The target is a phage tail assembly chaperone from Nitrosomonas eutropha: MLISIESLKTQGGFSDKPVKRTITWRQSDEEFTGDVYVRPLSYASAVADLRSINDDLDPVASRIASSITDEQGKPIFTVQDITGEADPDRGALNGSLTIALLNVIAEVNGLGKQQS

The starting design is a 75-residue minibinder: SRRELRARLERLFLQVLAFYISGSDYVDDAIEYLARNVPPGARDATRDFMRENTEKITAMNYDEYFDEFMRLVEN

Backbone model:
Amino acid sequence: MLISIESLKTQGGFSDKPVKRTITWRQSDEEFTGDVYVRPLSYASAVADLRSINDDLDPVASRIASSITDEQGKPIFTVQDITGEADPDRGALNGSLTIALLNVIAEVNGLGKQQS
Amino acid sequence: SRRELRARLERLFLQVLAFYISGSDYVDDAIEYLARNVPPGARDATRDFMRENTEKITAMNYDEYFDEFMRLVEN
Repeated sequence: MLISIESLKTQGGFSDKPVKRTITWRQSDEEFTGDVYVRPLSYASAVADLRSINDDLDPVASRIASSITDEQGKPIFTVQDITGEADPDRGALNGSLTIALLNVIAEVNGLGKQQS
Repeated sequence: SRRELRARLERLFLQVLAFYISGSDYVDDAIEYLARNVPPGARDATRDFMRENTEKITAMNYDEYFDEFMRLVEN
């Protein structure tokens, strides 16, 4: 194969292209399934977000907001969407969904403990 | 209020899980911070609960484990 920008785009040779993943979570004893695009974490964002112990979810919310995107890599959540500050009647993102998003982010980025 | 306490503890609970999922070196620090925010009588149980269960919680069954944690704290 001749290496070129176009052939690498076709193969997924650029490391920061969003990756499509299917996630599943439970809410009120119902199981939900959805597709998301996951953008690789920047090192600075990942390190800064998870070095400090906080009283709120802002670092966790920032990781999700920066990593979960549309197909073009544009974030689909704000930090306030996740923390619940965007809409008091809606509240914070569901805990099970939050964990599912963090798990898929970790999978795409090769983080956390390996399953053998 | 009780609603406010539950919301705050859920945020700290999720912080521990996020650190674990991400492979952070600071998981034990996050557990300790959570423990310092529960009543003194529940602190040892909180540390034990999180050390024993964090891996299972991140794999599945978040709601069941958080409810069990809240019962432990409110006991």

The binder's first helix lies across target residues I53, L57, V60, I99 and L102, a nonpolar surface bordered by the charged D55 and R63. Its second helix also meets I53, while a later loop and the fourth helix reach target R26 and the stretch from G95 to N103. All structures and binding changes here are computed, not measured, and reflect how a model judges each variant's interface.

In silico, the first mutant, R11->S, L14->I and E64->P, should sharply lower affinity. Binder R11 originally hydrogen-bonds to the backbone of target D55, L14 rests against target L57 and I99, and E64 pairs with target R26. The model cannot place the mutant reliably, so there are no new contacts to show which edit matters.

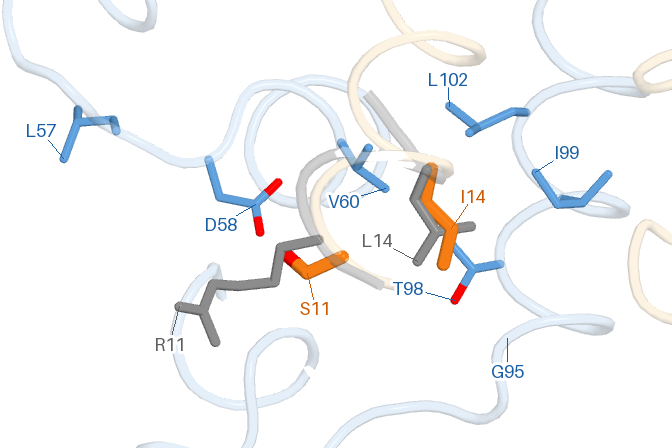
L14->I and R11->S near target L57, D58 and I99, with old side chains gray, new ones orange and target residues blue. Dashes in these pictures mark polar contacts in a single prediction; the text counts only contacts that most of the models share.

The binder is next altered by E10->D, Q15->K and A18->I, and its predicted grip loosens greatly. K15 bonds to the target backbone at I53 and D55, I18 reaches target L102 as well as V60, and D10 makes no lasting contact. Elsewhere, binder I21 leaves target I99, and hydrogen bonds to target N103 and S96 disappear. Local gains need not improve the whole interface.

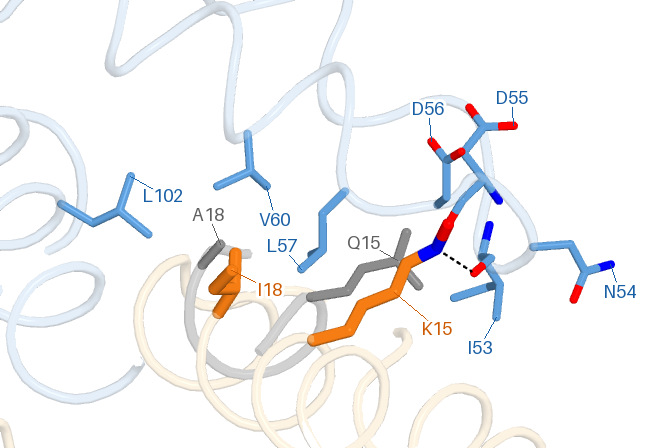
Q15->K and A18->I with target I53, D55, L57, V60 and L102.

Upon Y33->K, the complex is expected to form about as readily. The tyrosine lies against target I53, N54 and D55 and hydrogen-bonds to D55, whereas lysine only grazes D55. The ring seems dispensable, although shifts along the first helix may compensate. The edit is not kept.

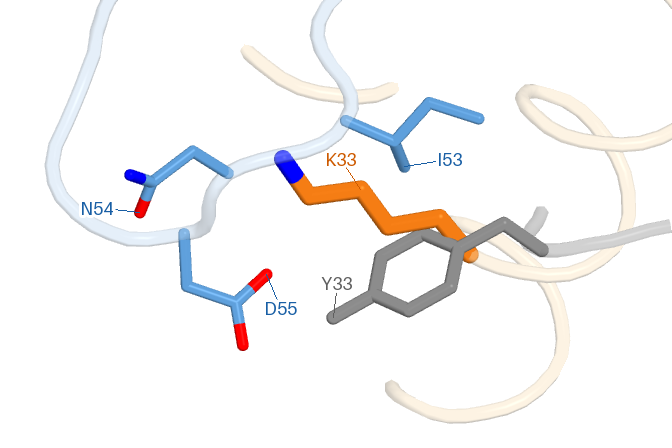
Y33->K beside target I53, N54 and D55.

With I21->S, S22->I and Y33->K, the binder is predicted to bind much like the starting design, which stays in place. S21 gives up close packing against target I99, L102 and N103, and K33 again grazes target D55. I22 trades a hydrogen bond to target R63 for contact with L50 and L111, so nonpolar contact gained at one position may offset that lost next door.

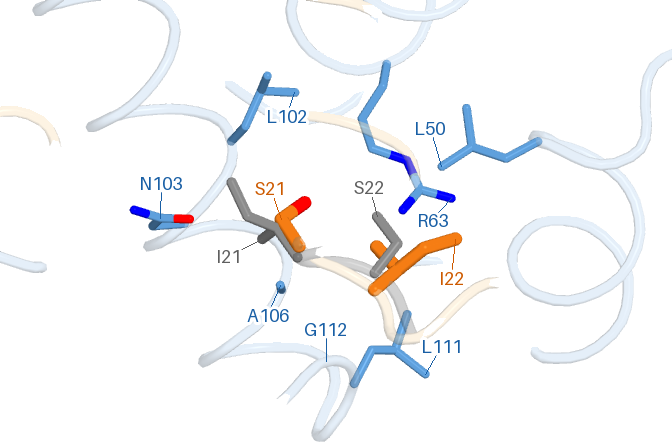
I21->S and S22->I among target L50, R63, L102, N103 and L111.

For the A18->L, Y33->F and T58->W mutant, computed binding strength shrinks drastically. Beforehand, A18 touches target V60, Y33 bonds to target D55, and the T58 backbone bonds to target N103. Added bulk might disturb this fit, but no dependable arrangement emerges to check that idea against.

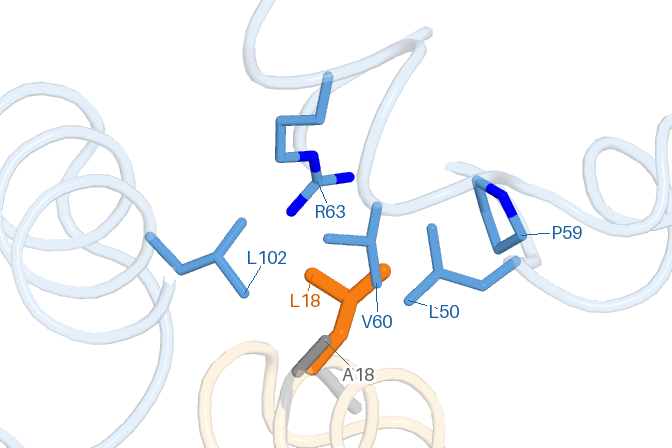
A18->L near target P59, V60, R63 and L102.

In silico, E55->D should raise affinity, and this becomes the best design so far. Binder E55, in the third helix, only brushes target Q115, and the shorter aspartate has no stable target contact. Nearby, binder A59 settles against target W25 and A100 and forms a backbone-to-backbone hydrogen bond with R26, while bonds to target N103 and S96 are lost. The benefit is probably indirect, through a reseated loop.

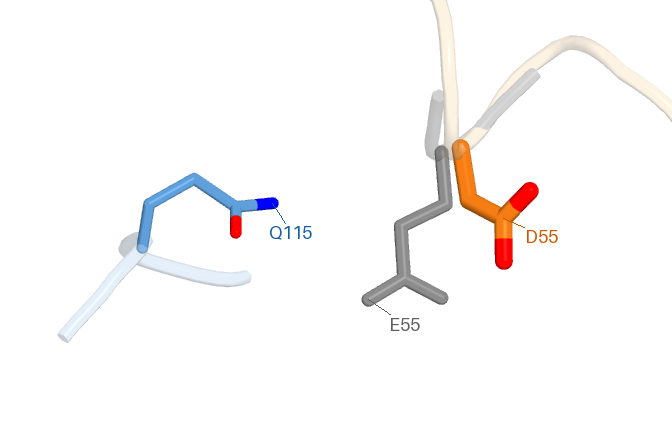
Binder edit E55->D with target Q115.

This design is altered by R11->Y, I21->M and D55->S, and its modelled grip becomes far looser. Y11 gains a hydrogen bond to target D58, M21 keeps isoleucine's partners, and binder position 55 still has no regular partner. Packing against target L50, I53 and W25 is lost elsewhere, but the contacts do not single out a cause.

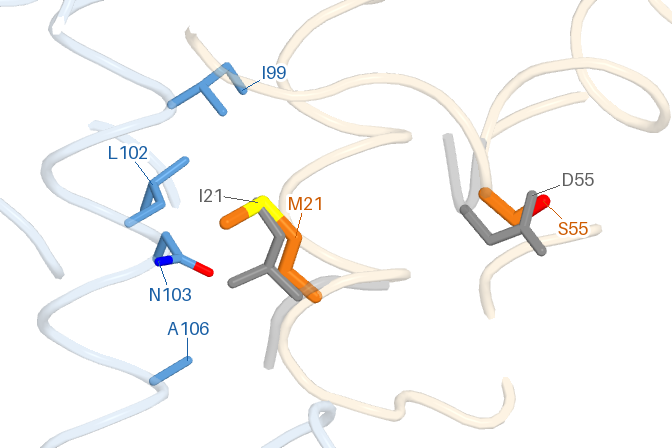
Binder edits I21->M and D55->S with target I99, L102, N103 and A106.

Upon M60->Q, the complex should form about as readily in the model. Methionine spreads over target T24, W25, R26 and E31, while glutamine hydrogen-bonds to T24. These target strands appear to accept either packing or polar bonding. M60 stays.

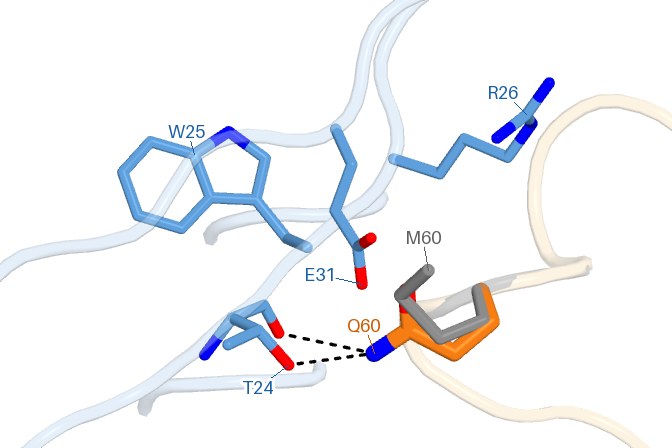
M60->Q against target T24, W25, R26 and E31.

Carrying Q15->L, G23->Q and Y62->L, the binder is predicted to bind more loosely. Position 15 remains marginal, and Q23 closes on target G112. Y62 covers target G95, S96 and I99, but leucine reaches only G95, and binder A59 loses its hold on target W25 and R26. Reduced coverage in this region is a plausible cost.

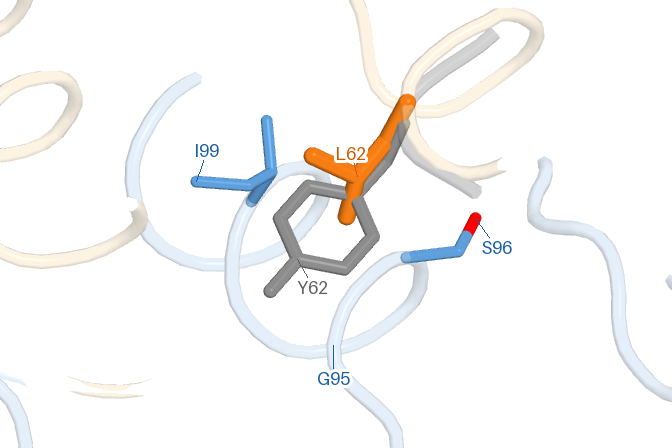
Y62->L over target G95, S96 and I99.

For the L17->Q, F19->Y and D29->Y mutant, expected binding strength falls steeply. Q17 loses leucine's contact with target I99. F19 presses against target L50 and I53, whereas Y19 merely skims D49, L50 and R63, and Y29 finds no partner. Making the first helix's nonpolar contacts more polar may be responsible, since polar groups are costly to bury without hydrogen bonds.

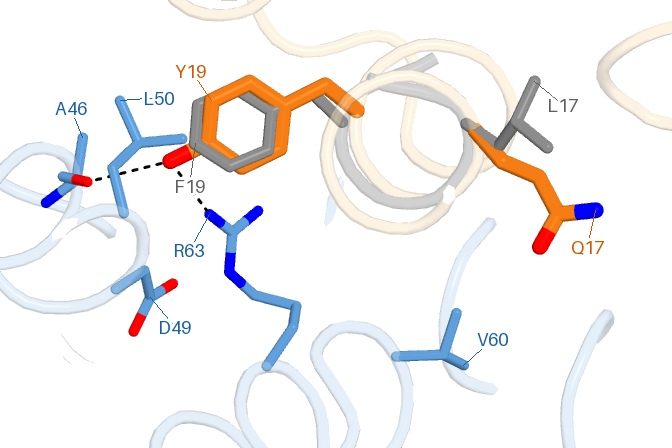
F19->Y and L17->Q near target D49, L50 and R63, with the old binder laid onto the new pose.

In silico, D29->N should leave affinity essentially unchanged. The aspartate only brushes target I53, and asparagine makes no consistent contact, so this charge seems to matter little. D29 is retained.

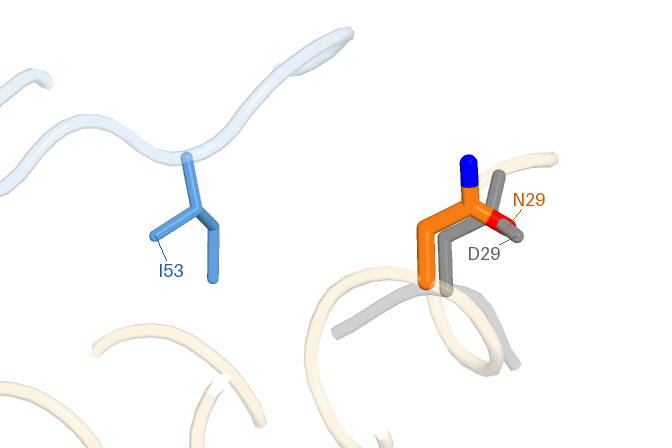
D29->N beside target I53.

The binder is altered by A30->G, and its predicted grip stays about as it was. Removing the methyl group costs just a glancing contact with target I53, which suggests a peripheral position. A30 also stays.

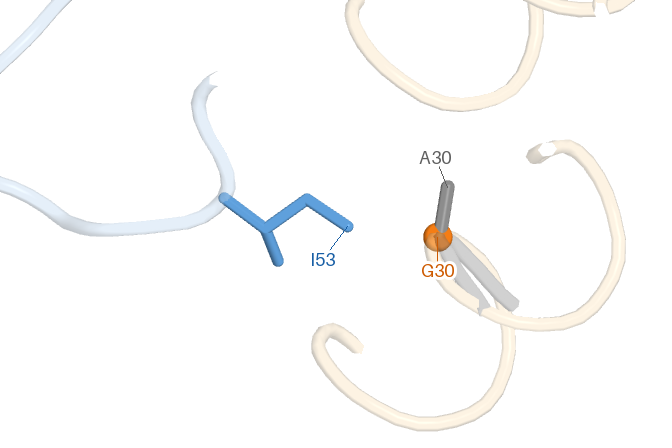
A30->G beside target I53.

Upon L14->F, S22->D and Y62->N, the complex is expected to form far less readily. F14 keeps target G95 and I99 but loses T98. D22 turns a hydrogen bond with target R63 into a salt bridge, and N62 bonds to target S96 but no longer covers G95. The new polar links may not repay the lost packing and the water they must shed.

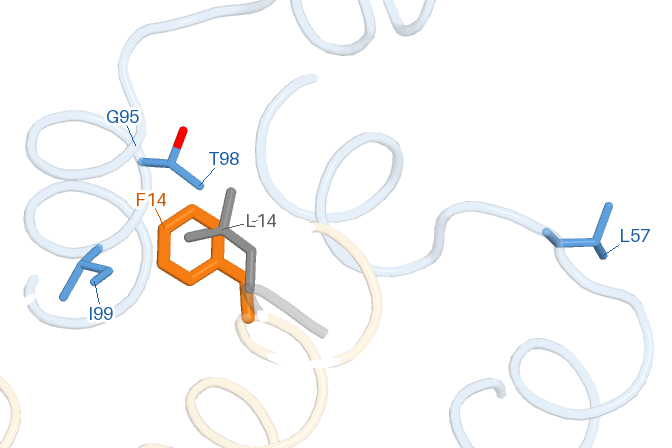
L14->F among target L57, G95, T98 and I99.

With L5->F, V16->P and A18->H, the binder is predicted to bind more tightly, and all three join E55->D in the best design so far. Where A18 touches only target L102, histidine also fits against P59, V60 and R63 and hydrogen-bonds to D49. A ring with polar nitrogens suits a nonpolar hollow rimmed by charges. Binder positions 5 and 16 have no lasting target contact before or after, but proline can bend a helix, so histidine cannot take sole credit.

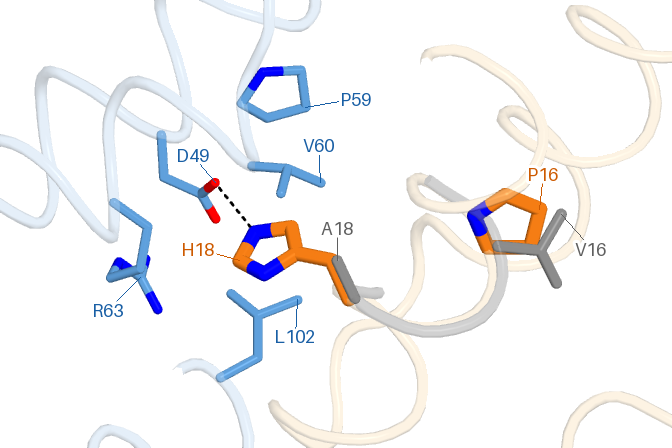
A18->H and V16->P with target D49, P59, V60, R63 and L102.

For the Q15->M, Y26->L and Y33->K mutant, computed binding strength grows, and these edits are carried forward. M15 adds target S52 to the existing P59 contact, while L26 eases away from target I53. Y33 by now only grazes target D56, but K33 lies along I53 and bonds to the target backbone at S52 and D55. Since Y33->K was neutral alone, any contribution it makes probably depends on its changed surroundings.

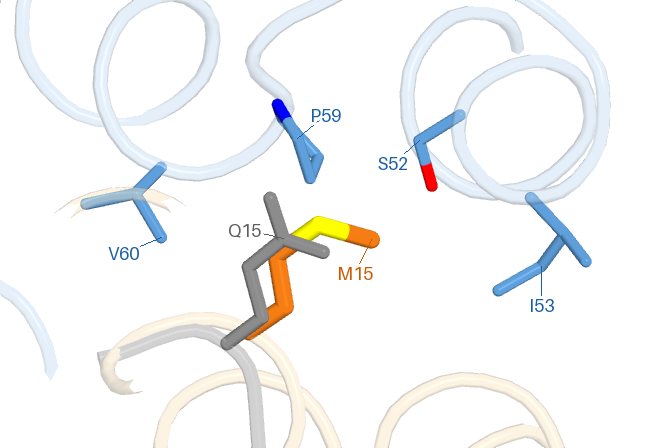
Q15->M near target S52, I53, P59 and V60.

This design is altered by E10->P, S22->F and L26->R, and its modelled grip loosens. F22 exchanges serine's hydrogen bond to target R63 for packing against R63, L102, I105, A106 and L111. The new arginine meets target L50, P10 loses a faint contact with target G95, and binder F19 leaves target P59. The bulky ring or the proline may unsettle the first helix.

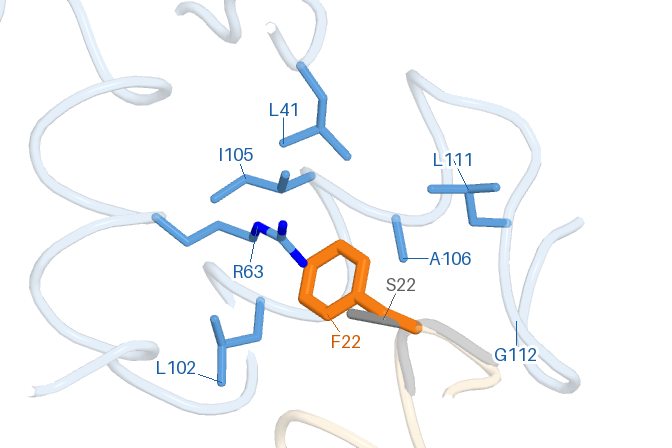
S22->F among target R63, L102, I105, A106 and L111.

Upon G23->S, the complex is predicted to form about as readily. Glycine only brushes target G112, while serine rests against it and bonds to the backbone of K113. Meanwhile binder S22 loses its bond to target R63, so gains and losses may cancel. G23 is retained.

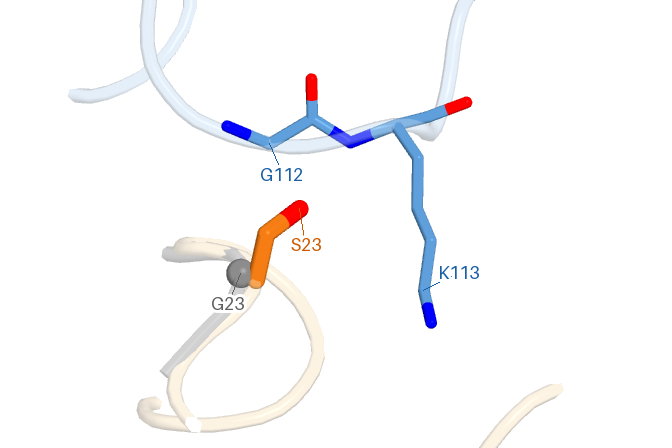
G23->S beside target G112 and K113.

With F19->K, the binder is expected to bind far more loosely. Phenylalanine lies against target D49 and P59, and the lysine mutant yields no trustworthy bound arrangement. Lysine might seem a natural partner for D49, but this isolated edit suggests that the ring's nonpolar surface matters more than a possible charge pair.

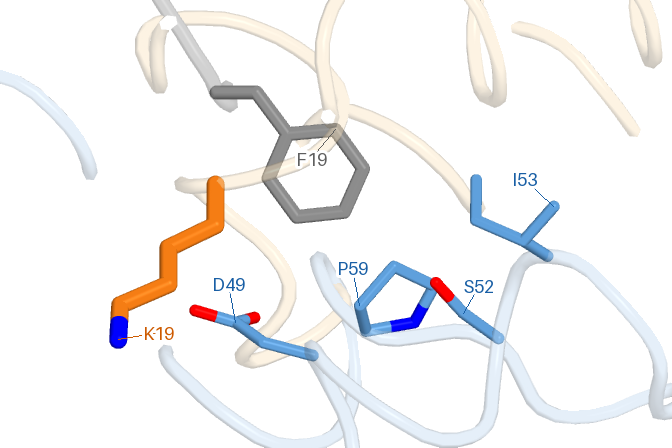
F19->K near target D49, S52, I53 and P59, with the mutant laid onto the earlier design's pose.

The best design overall carries L5->F, Q15->M, V16->P, A18->H, Y26->L, Y33->K and E55->D. It is predicted to bind far better than the starting design, and its interface is modelled with confidence.

Its sequence is: SRREFRARLERLFLMPLHFYISGSDLVDDAIEKLARNVPPGARDATRDFMRENTDKITAMNYDEYFDEFMRLVEN

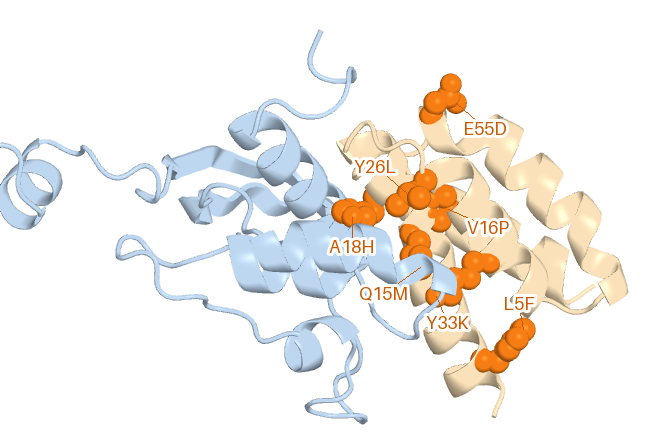
The final complex, with the target pale blue, the binder pale orange and side chains that differ from the start as orange spheres.

The predictions favor a binder whose first helix presents a largely nonpolar face. Binder L14, L17 and I21 gather around target I99, while M15 and F19 cover target P59. F19 has the clearest individual support, as most other positions on this face change only in combination. Polar groups fit where they have partners: binder H18 with target D49, the small S22 with target R63, R11 with target D58, and K33 with the target backbone at S52 and D55.

Further along the binder, the predictions favor aspartate over glutamate at position 55, a loop that sets A59 against target I99 and A100, methionine or glutamine at 60 beside target T24, and the broad Y62 ring over target G95, S96 and I99. Binder positions 23, 29 and 30 tolerate the small edits tried. The predictions argue against lysine at 19 and, less certainly, against a polar residue at 17, larger aliphatic residues at 18, replacing L14, or shrinking Y62.